The target was a bacterial MaoC-like domain-containing protein, or possibly one domain of it. Its binding site combined a strand running from G4 to D10, the nearby loop residue I2, a helical patch of R59, G62, E63 and L64, and the following loop from L65 to E68.

Target sequence: MILGQEFTVDFQISEKIYSGFINIFDDRNALHISDEYARSKGFESRVMHGNILCGFLSRFVGELLPVENTVIHSIAINFRNPCYLEEVVTLKARVEEVHESVSVYVFKFSFIIGSRTAATGNLQIGLLK

Starting binder, an 82-residue miniprotein: NSEENKFMMRIKEVEFDGEEYYLIYNVEGGEAFYTVRPASSKQPLPAEIPASDVGKPIDDMSEEDKQEVVKILLERYEELNN

Co-folded model of the target and the binder:
Amino acid sequence: MILGQEFTVDFQISEKIYSGFINIFDDRNALHISDEYARSKGFESRVMHGNILCGFLSRFVGELLPVENTVIHSIAINFRNPCYLEEVVTLKARVEEVHESVSVYVFKFSFIIGSRTAATGNLQIGLLK
Amino acid sequence: NSEENKFMMRIKEVEFDGEEYYLIYNVEGGEAFYTVRPASSKQPLPAEIPASDVGKPIDDMSEEDKQEVVKILLERYEELNN
């Protein structure tokens, strides 16, 4: 990976992912499980748990990067706009810092749905021996 | 225009013939080309297709379009092994 390198990846907010998060972590806030409640608060429908985006970051680092032995050091994420069930969210990640001697890389990222930004942040990873 | 157009990857997940692949659109030094990586590997196969040979932008490709590009890349890889 080199400074300024960009990665663009699509993730679908599938029923499996959406309900899987609820069933595993038991965050059953009405905003996430009731379309009627979410609409009463001005949203289009049930709102995806923002932390699912960190799951997509985990897949990006562990599976999609063409780099062996990756580990996440930190995620700093700011939630900007809601995501909805069945939407496709696009991760755009750019290598902002390369620290070759210590095998550390810093990405600046955004999650985008069409013209709206769902989230932004910074991701630091390392390479294990 | 100079700092970002050296290296870029756009990655799409594609199932082809019962296997999972990553179809990768690459930009390197002003050259745009496709590669394919089996999901079981961290390395793309050495076969390439110039983006100009495909014509349709990756974001406009249907699932069938992406599968066809994967198929062509796999065929080119087989040719390289002979």
């Amino acid at each position: 990976m080199i400074l300024g390198q960009e990665f663009t990846v699509d993730f679908q907010i599938s029923e499996k992912i959406y309900s899987g998060f609820i069933n595993i972590f038991d965050d059953r806030n009405a905003l996430h499980i009731s379309d009627e409640y979410a609409r009463s608060k001005g949203f289009e429908s049930r709102v995806m748990h923002g932390n699912i985006l960190c799951g997509f970051l985990s897949r990006f680092v562990g599976e999609l990067l063409p780099v062996e032995n990756t580990v996440i050091h930190s995620i700093a994420i700011n939630f900007r706009n809601p995501c909805y069930l069945e939407e496709v969210v696009t991760l755009k990640a750019r290598v902002e810092e390369v620290h070759e001697s210590v095998s550390v890389y810093v990405f600046k990222f955004s999650f985008i749905i069409g013209s709206r930004t769902a989230a932004t942040g910074n991701l630091q990873i390392g390479l294990l021996k | 225009n100079s700092e970002e157009n050296k290296f870029m990857m756009r990655i799409k997940e594609v199932e082809f013939d019962g296997e999972e692949y990553y179809l990768i659109y690459n930009v390197e030094g002003g050259e745009a080309f496709y590669t394919v990586r089996p999901a079981s590997s961290k390395q793309p196969l050495p076969a390439e297709i110039p983006a100009s040979d495909v014509g349709k932008p990756i974001d406009d490709m249907s699932e069938e379009d992406k599968q066809e590009v994967v198929k062509i890349l796999l065929e080119r890889y087989e040719e390289l092994n002979n």

The binder's first strand paired with the target strand, while side chains from its second and third strands reached the helix. All structures and changes in binding were computed, and none was checked by experiment. Each design made replacements in the working design, the best binder so far, and was compared with it.

The first design replaced A with I at position 39, a loop site that only grazed target E63. Predicted affinity was essentially unchanged, and the working design stayed as it was. Isoleucine also just brushed E63, so the extra bulk apparently found nothing to pack against.

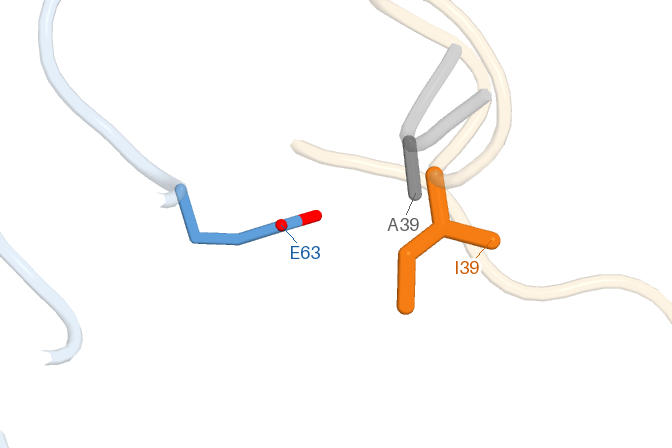
A to I at binder position 39 beside target E63, with the old side chain gray, the new one orange and target residues blue. Only one of the repeated predictions is pictured each time, with dashes for its possible hydrogen bonds; the description keeps to bonds found in a majority of the models.

Next came I to K at position 11, in the first strand, where isoleucine packed on target V9 and shared a backbone hydrogen bond with T8. Predicted affinity decreased. The variant could not be placed reliably on the target, perhaps because a charged side chain suited this nonpolar spot poorly.

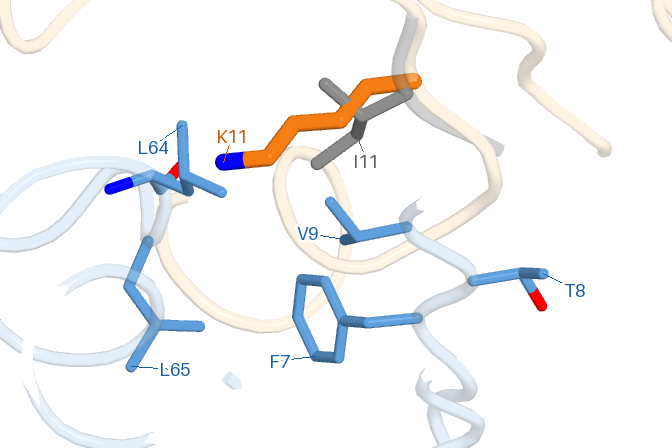
I to K at position 11, overlaid on the earlier pose, with target F7, T8, V9, L64 and L65.

One design combined K to Q at position 12 with R to L at position 37. The lysine formed a salt bridge with target D10, and the arginine, on the third strand, hydrogen-bonded to the backbone of target E63 and L64. The pair decreased predicted affinity. No dependable binding geometry emerged. Glutamine lacks the charge and leucine cannot donate side-chain hydrogen bonds, so either might have been responsible.

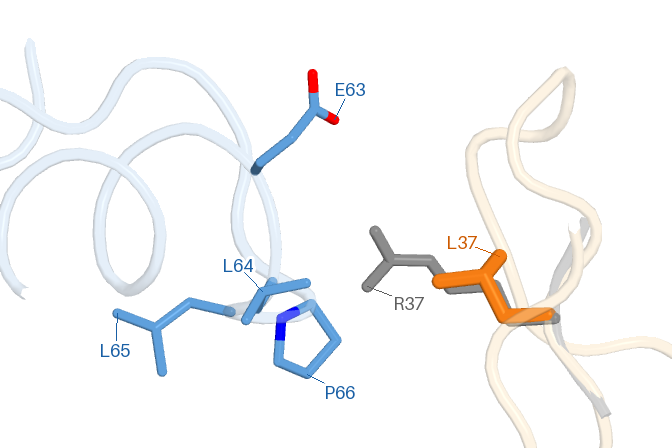
R to L at position 37, overlaid on the earlier pose, with target E63, L64, L65 and P66.

E to Q at position 3 altered a loop residue with no lasting target contact. Predicted affinity held steady, and the replacement was not kept. Glutamine made no lasting contact either.

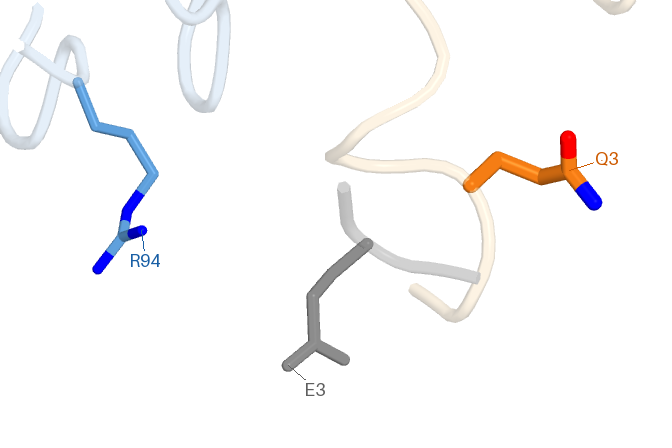
E to Q at position 3, with target R94.

In the first strand, M to L at position 8 was paired with R to A at position 10. Methionine lay against target E6, while arginine packed on T8 and formed a salt bridge with D10. Predicted affinity decreased, and the binder's placement became uncertain. Losing the salt bridge was a plausible cause, though leucine may have contributed.

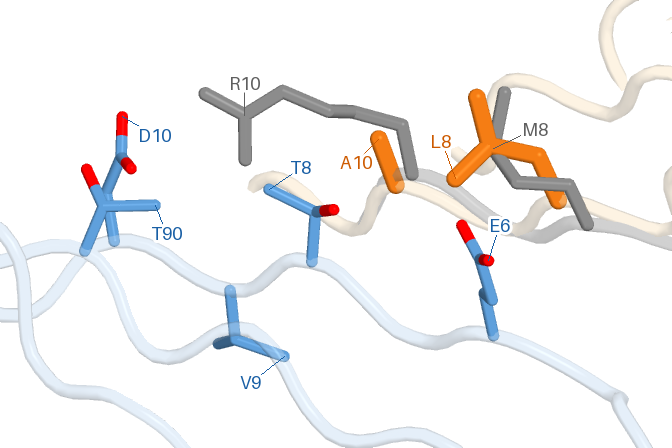
M to L at position 8 and R to A at position 10, with target E6, T8, V9 and D10.

Another design made Y to Q at position 22 and K to Y at position 42. The second-strand tyrosine hydrogen-bonded to target R59 and packed on L64; the loop lysine bonded to the backbone of target G62 and lay against E68. A decrease in predicted affinity followed. With no trustworthy model of the complex, the loss of the ring could not be separated from the loss of the charge.

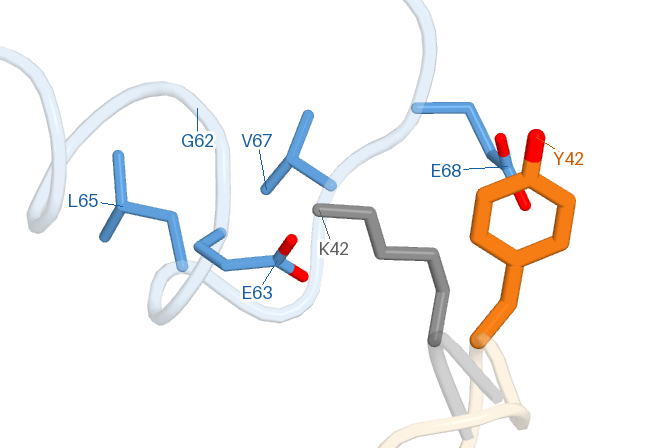
K to Y at position 42, overlaid on the earlier pose, with target G62, E63, L65, V67 and E68.

F to N at position 7 came with M to Y at position 8. Phenylalanine packed on target I2 and Q5 and paired with the backbone of E6, whose side chain the methionine touched. Predicted affinity increased, and this became the working design. Asparagine preserved the phenylalanine's contacts, while tyrosine packed on both target E6 and T8 and hydrogen-bonded to T8. A broad ring with a hydroxyl plausibly suited this polar strand face, although neither replacement was tried alone.

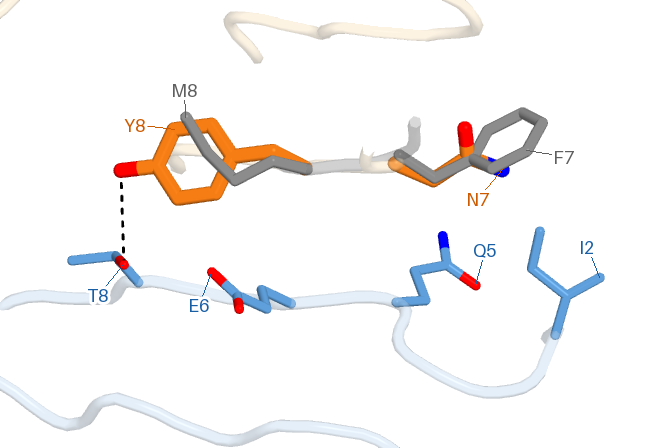
F to N at position 7 and M to Y at position 8, with target I2, Q5, E6 and T8.

Y to N at position 8 then exchanged the ring that spanned target E6 and T8. Predicted affinity decreased sharply, and no reliable complex was modelled. Asparagine can form hydrogen bonds but is short, which suggested that reach and packing surface mattered here.

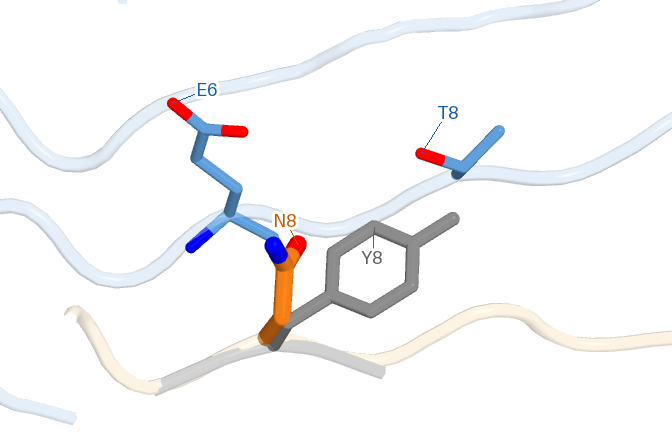
Y to N at position 8, with target E6 and T8.

The next design joined I to Y at position 11, the residue against target V9, with Y to N at position 22. That tyrosine now hydrogen-bonded to target R59 and E63 and packed on E63 and L64. Together they decreased predicted affinity. The new Y11 kept the isoleucine's contacts and added packing and a hydrogen bond with target L64, but N22 scarcely reached L64. Binder R37 also lost its bond to L64, and binder K42 its packing on E68. The gains at position 11 apparently did not offset the losses along the helix and loop.

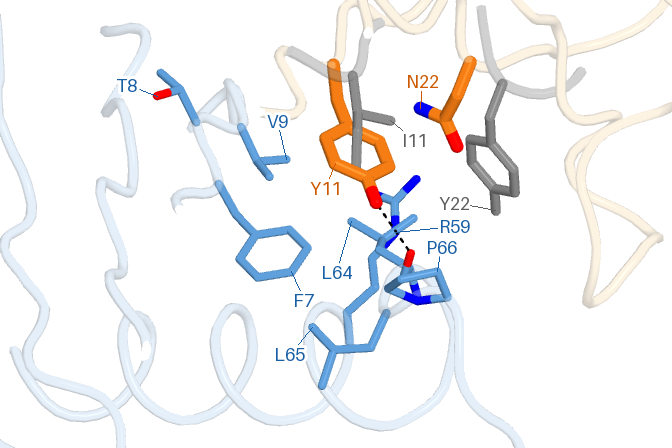
I to Y at position 11 and Y to N at position 22, with target T8, V9, R59 and L64.

M to Q at position 9 changed a strand residue that packed on target F7 and P66 and shared backbone hydrogen bonds with E6 and T8. The result was decreased predicted affinity. Glutamine kept the strand pairing and the F7 contact but no longer touched P66, and the bonds from binder Y22 to target E63 and from binder R37 to target L64 disappeared. A polar amide probably fitted less well between two nonpolar rings.

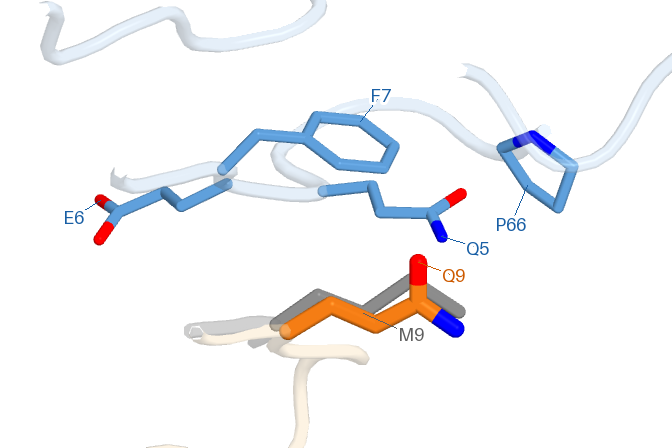
M to Q at position 9, with target Q5, E6, F7 and P66.

Y to W at position 22 enlarged the ring that bonded to target R59 and E63 and rested on L64. Predicted affinity decreased. Tryptophan packed on R59 and L64 but made neither hydrogen bond. Binder Q43 gained a bond to target E68, while binder R37 and K42 lost contacts with target L64 and E68, respectively. Tyrosine's hydroxyl and size both seemed to matter.

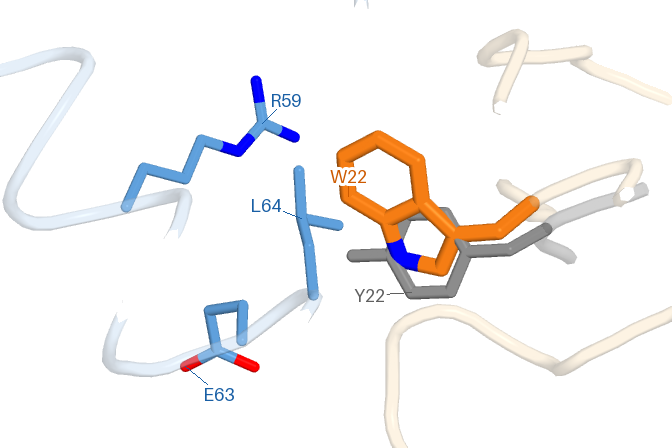
Y to W at position 22, with target R59, E63 and L64.

K to R at position 6 involved a loop residue forming a salt bridge with target E6. This replacement increased predicted affinity and entered the working design. Arginine made the same salt bridge, so the contacts did not explain the gain, though its flat guanidinium group can engage both oxygens of a carboxylate.

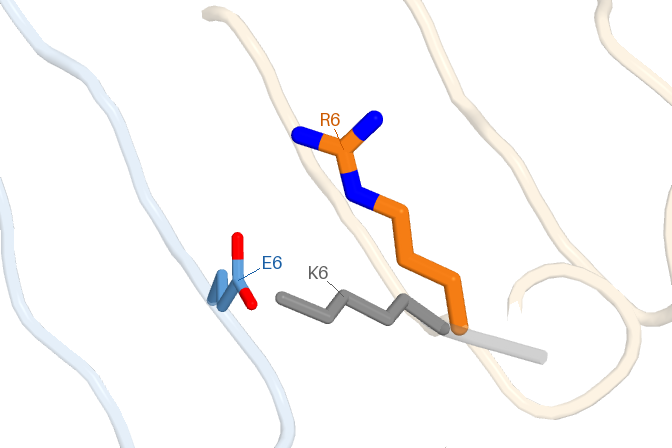
K to R at position 6, with target E6.

With R to S at position 10, the residue exchanged was one that packed on target T8, bonded to its backbone and formed a salt bridge with D10. Predicted affinity decreased. Serine only skimmed T8, presumably lacking both the length and the charge for these contacts.

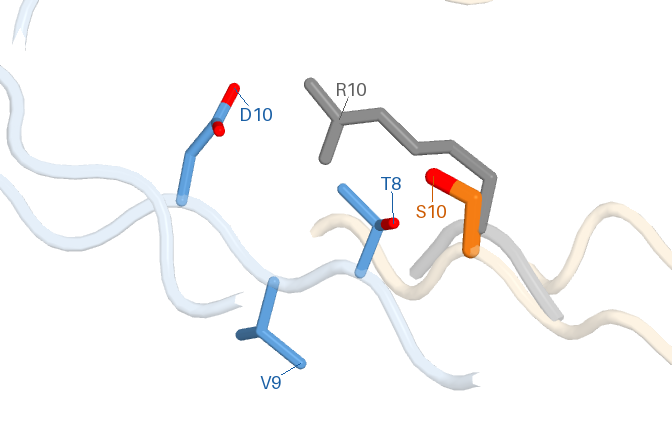
R to S at position 10, with target T8, V9 and D10.

R to H at position 6 and I to A at position 11 changed the partners of target E6 and V9. There was a large decrease in predicted affinity, and the binder had no well-defined placement. Histidine is mostly uncharged and alanine offers little packing surface, so either or both could have been the cause.

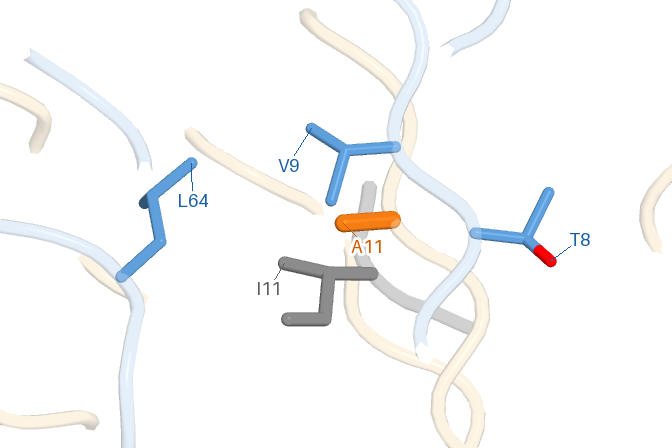
I to A at position 11, with target T8, V9 and L64.

E to D at position 13 accompanied S to H at position 40. The first-strand glutamate formed a salt bridge with target R59, and the loop serine had no stable target contact. Predicted affinity increased, and both joined the working design. Aspartate kept the salt bridge, while histidine packed on target E63 and hydrogen-bonded to it through both backbone and side chain. Binder R37 gave up a salt bridge with E63 but gained packing on target P66, and binder K42 reached target V67. The added contacts may explain the gain, but neither replacement was isolated.

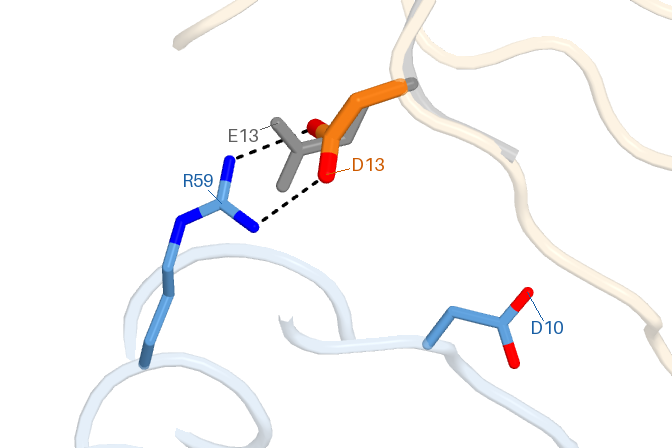
E to D at position 13, with target D10 and R59.

E to K at position 31, in the third strand, and D to E at position 60, in a loop, involved residues with no persistent target contact. Predicted affinity stayed about level, and neither was carried forward. Both new residues also stayed off the target, and binder R37 lost its packing on target P66 at no evident cost.

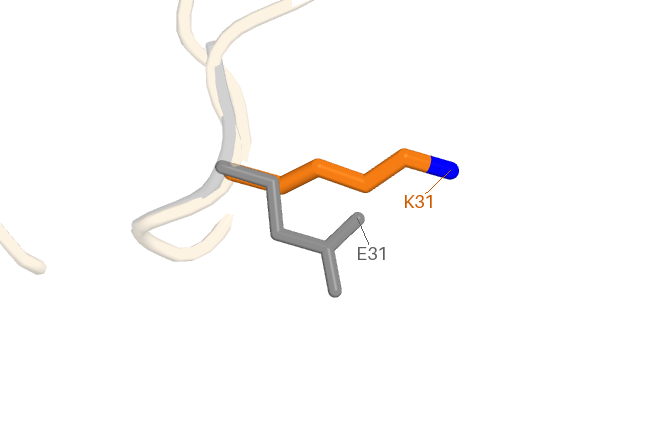
E to K at position 31, with no target residue near enough to draw.

R to Q at position 37 changed the side chain that bonded to the backbone of target E63 and L64 and packed on P66. Predicted affinity decreased steeply. Glutamine made only glancing contact with E63. Binder I11 gained packing on target L64, but binder N7 lost a bond to target Q5 and binder K42 its contact with target V67. Arginine's long reach and multiple hydrogen-bond donors probably suited the backbone carbonyls at the helix end.

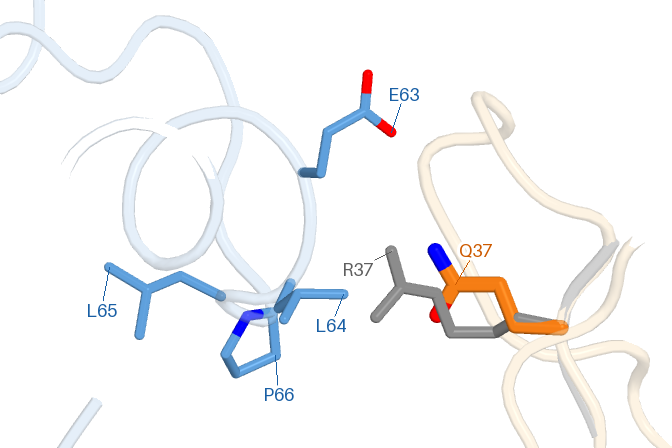
R to Q at position 37, with target E63, L64, L65 and P66.

The best design overall carried five replacements, giving R6, N7, Y8, D13 and H40. Its predicted affinity was greatly increased over the start, and its interface was modelled with confidence.

Final sequence: NSEENRNYMRIKDVEFDGEEYYLIYNVEGGEAFYTVRPAHSKQPLPAEIPASDVGKPIDDMSEEDKQEVVKILLERYEELNN

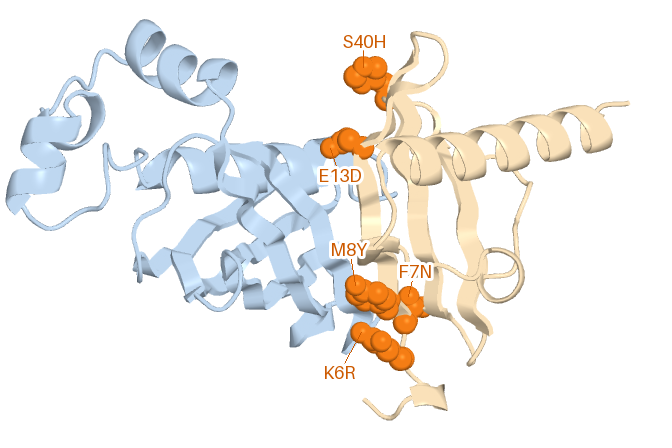
The final complex, with the target pale blue, the binder pale orange and side chains differing from the start as orange spheres.

The predictions favored a binder strand that paired with target E6 and T8 through positions 7, 9 and 11. Along it, they favored tyrosine at 8 across target E6 and T8, methionine at 9 against F7 and P66, and isoleucine at 11 against V9. Complementary charges flanked these: arginine at 6 for target E6, arginine at 10 and lysine at 12 for D10, and an acid at 13 for R59. At the helix, they favored tyrosine at 22 and arginine at 37. Asparagine at 7, lysine at 12, aspartate at 13, histidine at 40 and lysine at 42 were less firmly supported, having been tested only in paired replacements.

The predictions argued against shorter side chains at 8, 10 and 37, an amide at 9, lysine at 11 and tryptophan at 22. Replacements at positions that stayed clear of the target, or merely grazed it, made little predicted difference.